Engineer: What surface does the binder cover on this gammaproteobacterial 8-oxo-dGTP diphosphatase?

Target: MPNTAPEPGYIAVAAAVIVDGTGRCLLSYRHSGQHQGDCWEFPGGKLEPGESAEQALRRELHEELGITAEIGPLLHQQQHRYSDKSVQLFFFQVERWRGEPTGREGQPLSWQHVAALKPEQFPAANRELVAQLQRAERSPSAARD

Starting binder, 63 residues: PPFSKEELKNRLARYMRMIPEARRKLMRAIRSGASKERIRYAQKRLRRIMENAENVAAAIARY

In silico complex, binder last:
Amino acid sequence: MPNTAPEPGYIAVAAAVIVDGTGRCLLSYRHSGQHQGDCWEFPGGKLEPGESAEQALRRELHEELGITAEIGPLLHQQQHRYSDKSVQLFFFQVERWRGEPTGREGQPLSWQHVAALKPEQFPAANRELVAQLQRAERSPSAARD
Amino acid sequence: PPFSKEELKNRLARYMRMIPEARRKLMRAIRSGASKERIRYAQKRLRRIMENAENVAAAIARY
């Protein structure tokens, strides 16, 4: 449980791999207004002061999707450095929730098969996670080796 | 992007319908004396819907 504390000097972000039990995960579309700035992403957001990553994720999923989620295990942790900031991302599995996910800010949502995800269609900080999820879904026995 | 120009136009119309509703929810929260946190959330939601509309309108204009 202490592994979800943010590193000093990093902006901490929590995001969810929300899965439906049929090999699909829930993605949220981000509009940027620039031709190549739009992308699908995992729902989530920044930690507020005093929040654990799990608390932040529960709050963000309620705000963005209108669901009360049970936060599952940490799947992946990633540090990413930009020229003006450093970000630490915590990716949690979410398998159970109450309510129906809706884009409460009007954002498009999509249930996409993990096997069909393409890492290049995600932000750079998410691409290792996407590749890991897709490899595991295509070859579960090989991924355990 | 996965959206055609027609799909973007439909999305813009959806955001434009959402703006008055988000504004009414914000005003209702203020008038009912809701908590600061609830009012801040309603303000944030309205701002994000308006930003999405602006971004989609800009994308349509490039077609």

Analyst: The binder's two helices lie against the target's Arg104 to Pro108 loop. The second also reaches the His31 to Gly33 loop and the helix bearing Arg59 and Glu63, while the binder's N-terminus rests on Tyr29 and Trp40. Every structure and outcome here is computed, and none is measured.

Engineer: Does swapping lysine 44 to glutamate and arginine 45 to methionine disrupt the binder's association with the target?

Analyst: Yes, predicted association is severely disrupted. In the second helix, Lys44 forms a salt bridge with the target's Glu63, and Arg45 hydrogen-bonds to its Arg104 backbone. Glutamate would repel Glu63 and methionine cannot donate that bond, so either could be responsible. The variant has no dependable pose.

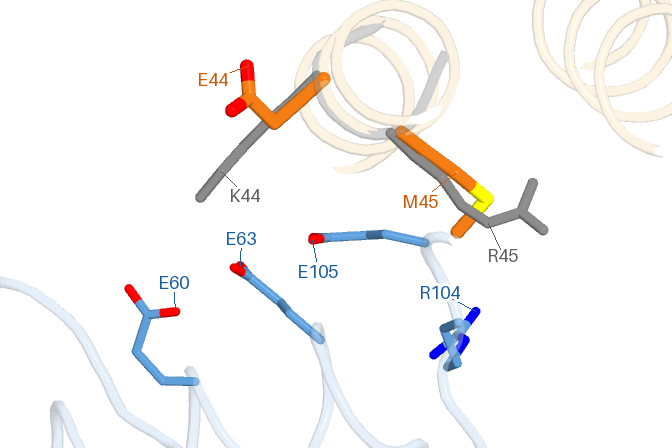
Lysine 44 to glutamate and arginine 45 to methionine, overlaid on the earlier pose near Glu63 and Arg104, with old side chains gray, new ones orange and target residues blue. Only one of the repeated predictions is pictured each time, with dashes for its possible hydrogen bonds; the text follows the consensus of the predictions, so the two can differ.

Engineer: With phenylalanine 3 to isoleucine and valine 56 to phenylalanine, does the binder become less sticky?

Analyst: Yes, far less sticky in the prediction. Phe3 lies against the target's Tyr29 and Pro108, and Val56 against its His31. A ring at 56 may crowd that spot, but the variant's placement is uncertain and the swaps come together.

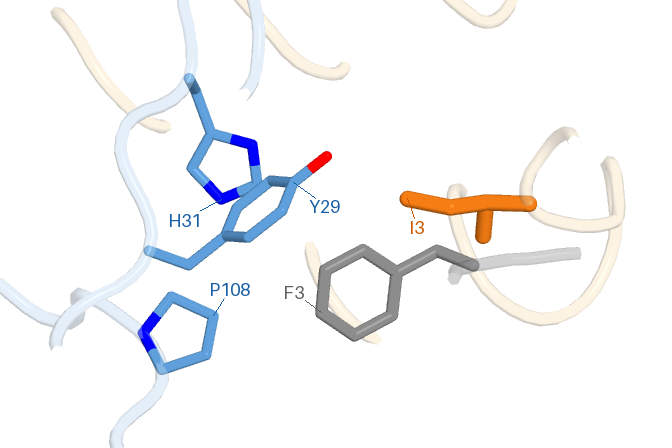
Phenylalanine 3 to isoleucine, overlaid on the earlier pose by target Tyr29 and Pro108.

Engineer: Should I expect arginine 48 to proline to boost binding?

Analyst: No, expect a steep decline. Arg48 rests on the target's Glu105 and pairs with its charge. Proline removes that pairing and probably distorts the helix, and no reliable complex emerges.

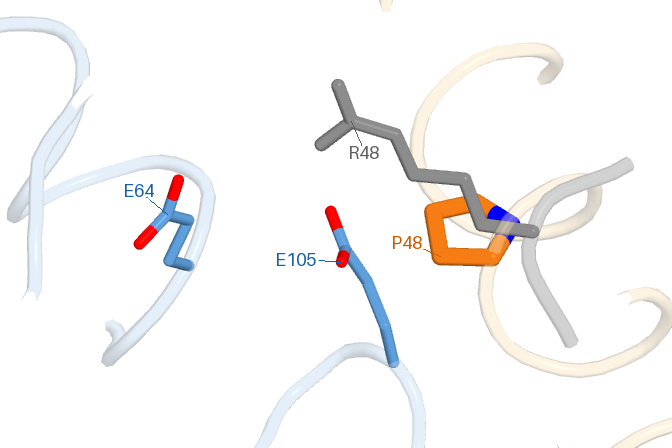
Arginine 48 to proline, overlaid on the earlier pose by target Glu64 and Glu105.

Engineer: Is arginine 45 to tyrosine with arginine 48 to tyrosine neutral for binding?

Analyst: No, it's predicted to be detrimental. These arginines hold the target's Arg104 backbone and Glu105. Stiff rings may suit that polar stretch poorly, though the pose is too uncertain to tell.

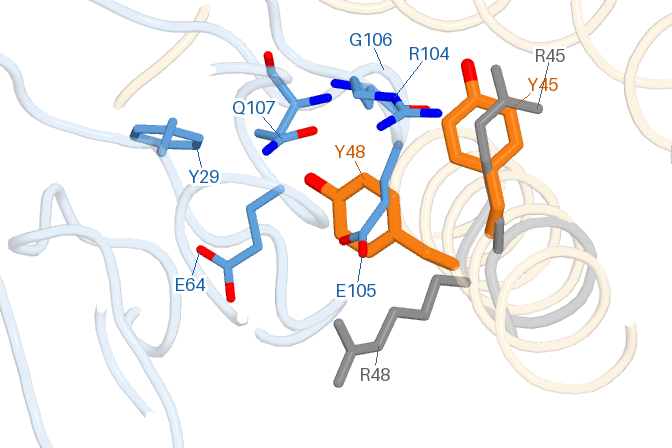
Arginines 45 and 48 to tyrosine, overlaid on the earlier pose by target Arg104 and Glu105.

Engineer: Does methionine 18 to serine disrupt association?

Analyst: Yes, predicted association weakens. Met18 reaches from the first helix to the target's Glu105 and Gly106. Serine is probably too short to cover them, and the binder no longer docks convincingly.

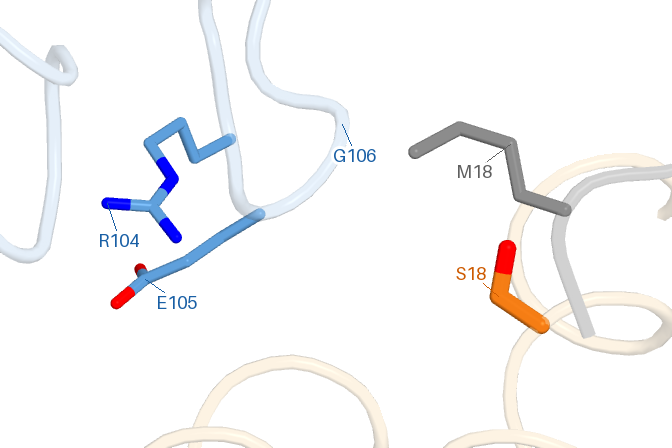
Methionine 18 to serine, near target Glu105 and Gly106.

Engineer: With glutamate 37 to arginine, does the binder become less sticky?

Analyst: No, it is modelled as stickier. Glu37, in the second helix, has no lasting contact. Arg37 forms a salt bridge with the target's Glu48 and lies against its Arg59, and the attraction apparently outweighs that neighbouring positive charge. This design becomes the running best.

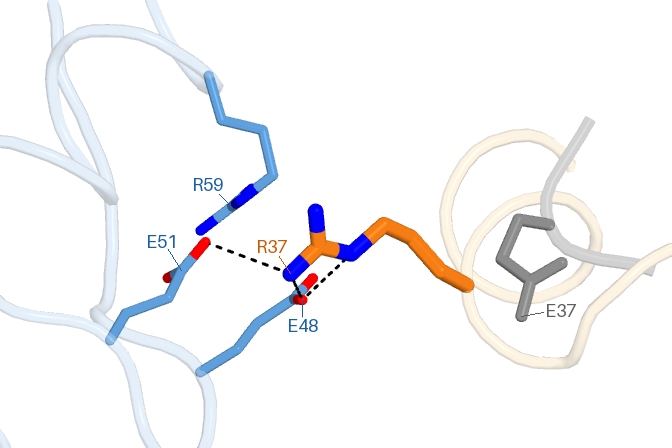
Glutamate 37 to arginine, near target Glu48, Glu51 and Arg59.

Engineer: Should I expect glutamate 54 to lysine to boost binding?

Analyst: No, expect essentially no change. Neither side chain engages the target steadily. Elsewhere, the binder's Tyr15 loses hold of the target's His31 at no apparent cost. The swap isn't kept.

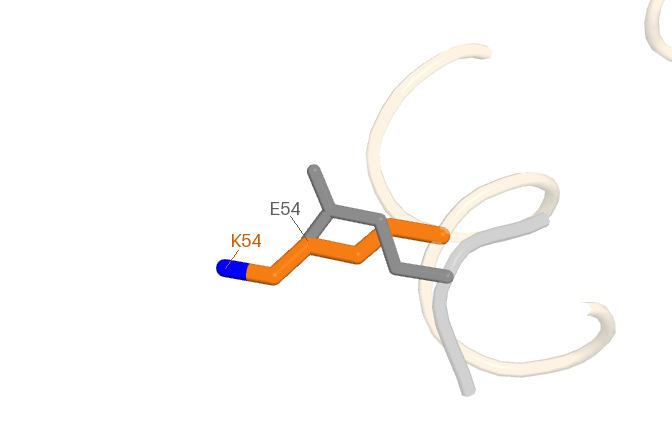
Glutamate 54 to lysine, with no target residue close enough to draw.

Engineer: Is phenylalanine 3 to tyrosine with arginine 48 to asparagine neutral?

Analyst: Yes, about neutral in the prediction. Tyr3 keeps the target's Tyr29 but loses Pro108. Asn48 still touches the target's Glu105, with a hydrogen bond replacing the salt bridge, so a polar partner may be enough there. The running best stands.

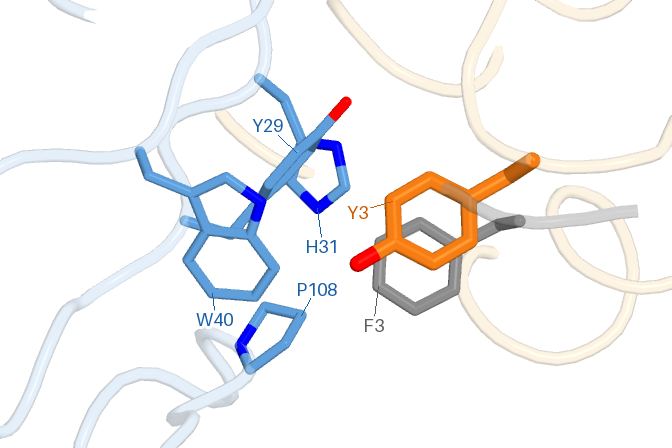
Phenylalanine 3 to tyrosine, near target Tyr29, Trp40 and Pro108.

Engineer: Does tyrosine 41 to lysine disrupt association?

Analyst: Yes, predicted association suffers. Tyr41, in the second helix, leans on the target's Glu63. Lysine might look a natural partner for glutamate, but it yields no trustworthy pose. The nearby target Arg104 may repel it.

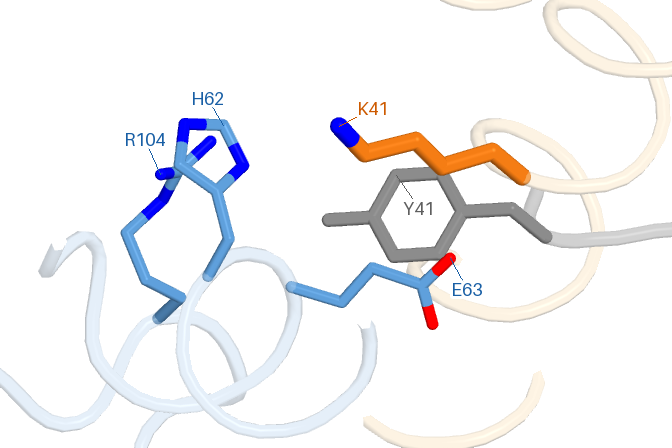
Tyrosine 41 to lysine, near target Glu63 and Arg104.

Engineer: With tyrosine 41 to asparagine and arginine 45 to glutamine, does the binder become less sticky?

Analyst: Yes, the prediction is much less sticky, with no settled pose. The swaps replace both the ring on the target's Glu63 and the arginine bonded to its Arg104 backbone. Small amides may substitute poorly, but their effects can't be separated.

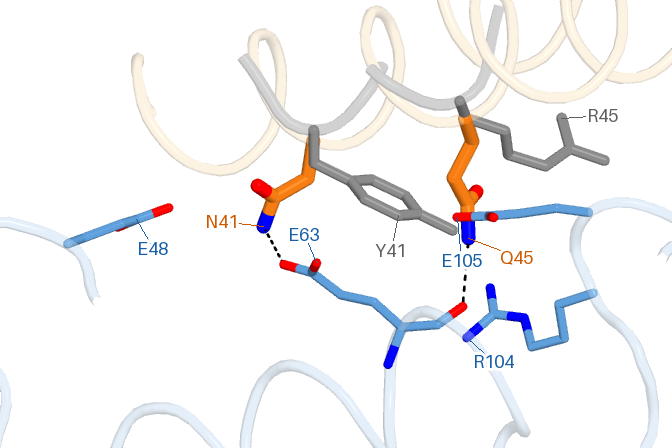
Tyrosine 41 to asparagine and arginine 45 to glutamine, near target Glu63 and Arg104.

Engineer: Should I expect phenylalanine 3 to isoleucine with arginine 11 to histidine to boost binding?

Analyst: No, expect about the same, so neither is kept. Ile3 retains the target's Tyr29 but not Pro108. His11, in the first helix, still touches Pro108 but lacks arginine's hydrogen bond to the Gly106 backbone. Tolerance of Ile3 here casts suspicion on Phe56 in the earlier pair.

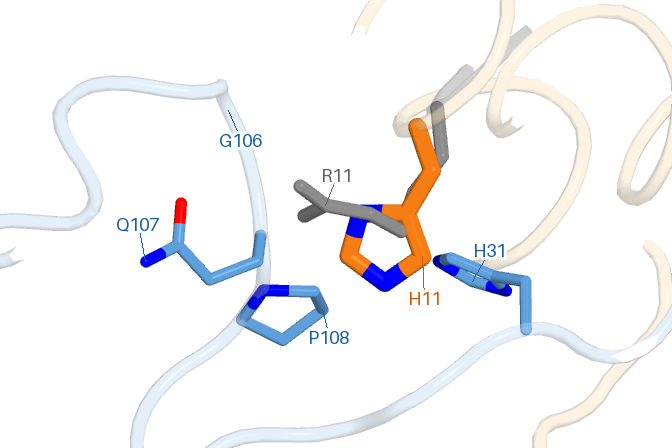
Arginine 11 to histidine, near target Gly106 and Pro108.

Engineer: Is tyrosine 15 to leucine neutral?

Analyst: No, it's predicted to be strongly beneficial. Tyr15, in the first helix, touches and hydrogen-bonds to the target's His31 and Gly106, whereas Leu15 simply sits against Gly106. The binder's Arg11 and Asn55 also lose backbone hydrogen bonds, while its Phe3 gains the target's Trp40 and its Arg62 pairs with Asp38. The smaller side chain may let the binder seat better, though contacts alone don't explain so large a gain. This is the new running best.

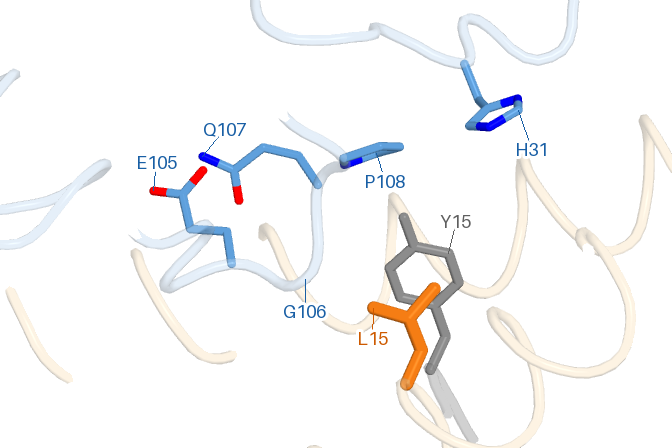
Tyrosine 15 to leucine, near target His31 and Gly106.

Engineer: Does tyrosine 41 to threonine disrupt association?

Analyst: No, predicted association is essentially unaffected. Thr41 gives up a hydrogen bond to the target's Arg104, but touches Glu63 and hydrogen-bonds to it. A ring seems unnecessary here, although the running best keeps tyrosine.

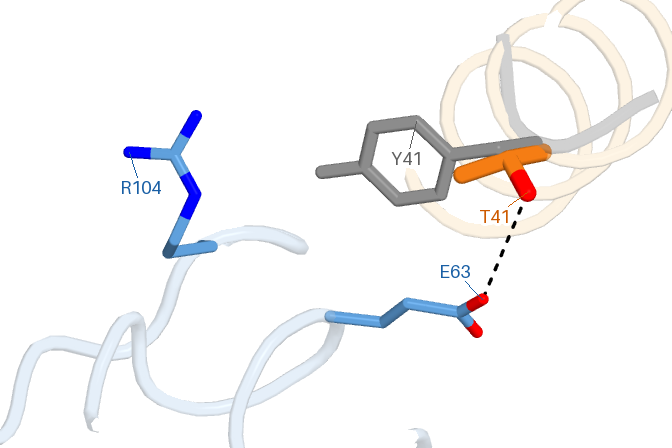
Tyrosine 41 to threonine, near target Glu63 and Arg104.

Engineer: With phenylalanine 3 to leucine and arginine 62 to glutamine, does the binder become less sticky?

Analyst: Yes, it is computed to be far less sticky. Leu3 keeps the target's Tyr29 and Pro108 but loses Trp40, and the binder's Pro2 slips off Tyr29. At the C-terminal end, Gln62 trades the salt bridge with the target's Asp38 for contact with His35. Either swap could be responsible.

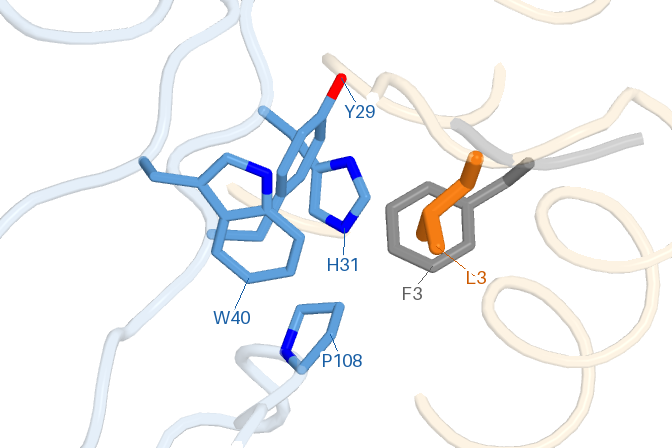
Phenylalanine 3 to leucine, near target Tyr29, Trp40 and Pro108.

Engineer: Should I expect arginine 14 to methionine with glutamate 54 to lysine to boost binding?

Analyst: Yes, a boost is likely. Arg14 has no steady partner, whereas Met14 settles on the target's Gly106, and the binder's Arg11 regains its bond to that backbone. Lys54 stays off the target and is neutral alone in an earlier design, so methionine is the likelier cause. Both join the running best.

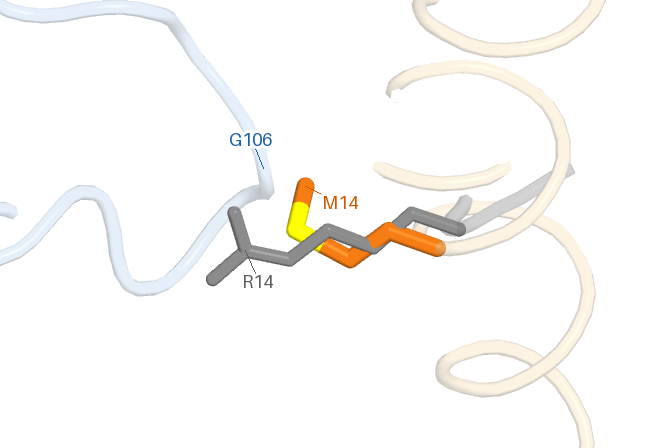
Arginine 14 to methionine, near target Gly106.

Engineer: Is asparagine 55 to glutamate neutral?

Analyst: No, the predicted effect is detrimental. Asn55 lies along the target's His31, Ser32 and Gly33, hydrogen-bonding to the His31 backbone. Glu55 stays on the loop but bonds to Gly33 instead. Unlike an amide, its carboxylate cannot donate to a backbone carbonyl, which may explain the decline.

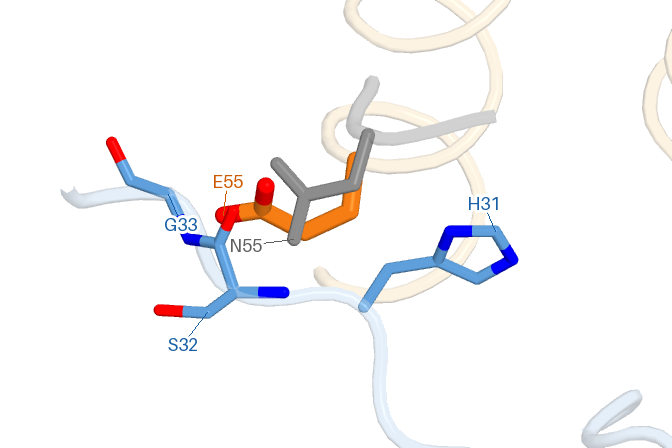
Asparagine 55 to glutamate, near target His31, Ser32 and Gly33.

Engineer: Does tyrosine 41 to phenylalanine disrupt association?

Analyst: No, modelled association holds about level. Either ring rests on the target's Glu63, suggesting the hydroxyl adds little. Tyrosine stays.

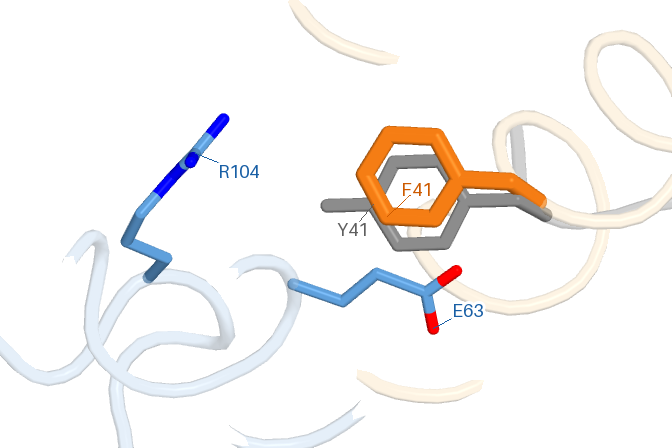
Tyrosine 41 to phenylalanine, near target Glu63 and Arg104.

Engineer: With arginine 11 to valine, does the binder become less sticky?

Analyst: No, it is predicted to be about equally sticky. Val11 loses the bond to the target's Gly106 but still touches Pro108, and the binder's Pro2 picks up Trp40. As with histidine, that bond looks dispensable. The swap isn't carried forward.

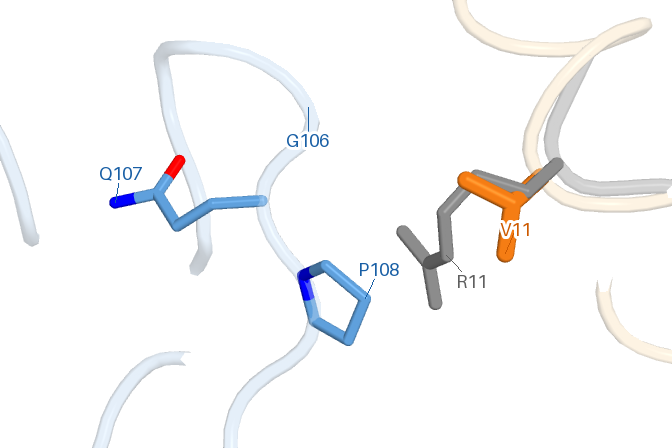
Arginine 11 to valine, near target Gly106 and Pro108.

Engineer: Which design comes out best overall?

Analyst: The one carrying methionine 14, leucine 15, arginine 37 and lysine 54. Its interface is confidently modelled, and its predicted binding is far better than the start's.

Final binder: PPFSKEELKNRLAMLMRMIPEARRKLMRAIRSGASKRRIRYAQKRLRRIMENAKNVAAAIARY

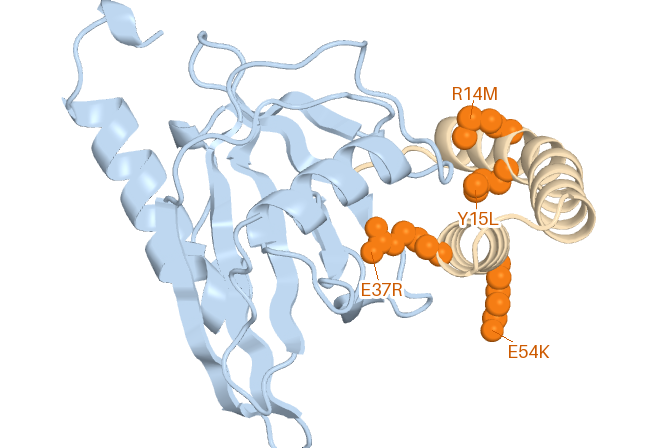
The whole final complex, with the target pale blue, the binder pale orange and side chains that differ from the start as orange spheres.

Engineer: What does this target want from a binder?

Analyst: The predictions favor nonpolar, nonaromatic side chains at binder positions 14, 15 and 18, covering the target's Gly106. Along the second helix they favor arginine at 37 for the target's Glu48 and Glu51, a hydrogen-bond donor at 48 for Glu105, and asparagine at 55 for the His31 backbone.

They also support keeping the binder's Lys44, Arg45, Val56 and Arg62, though the evidence comes only from paired swaps. Position 3 stays on the target's Tyr29 with several bulky side chains, phenylalanine being the safest. Position 41 accepts an aromatic ring or threonine, and 11 and 54 are permissive. The predictions argue against serine at 18, lysine at 41, proline at 48 and glutamate at 55, and against judging a side chain by its hydrogen bonds alone.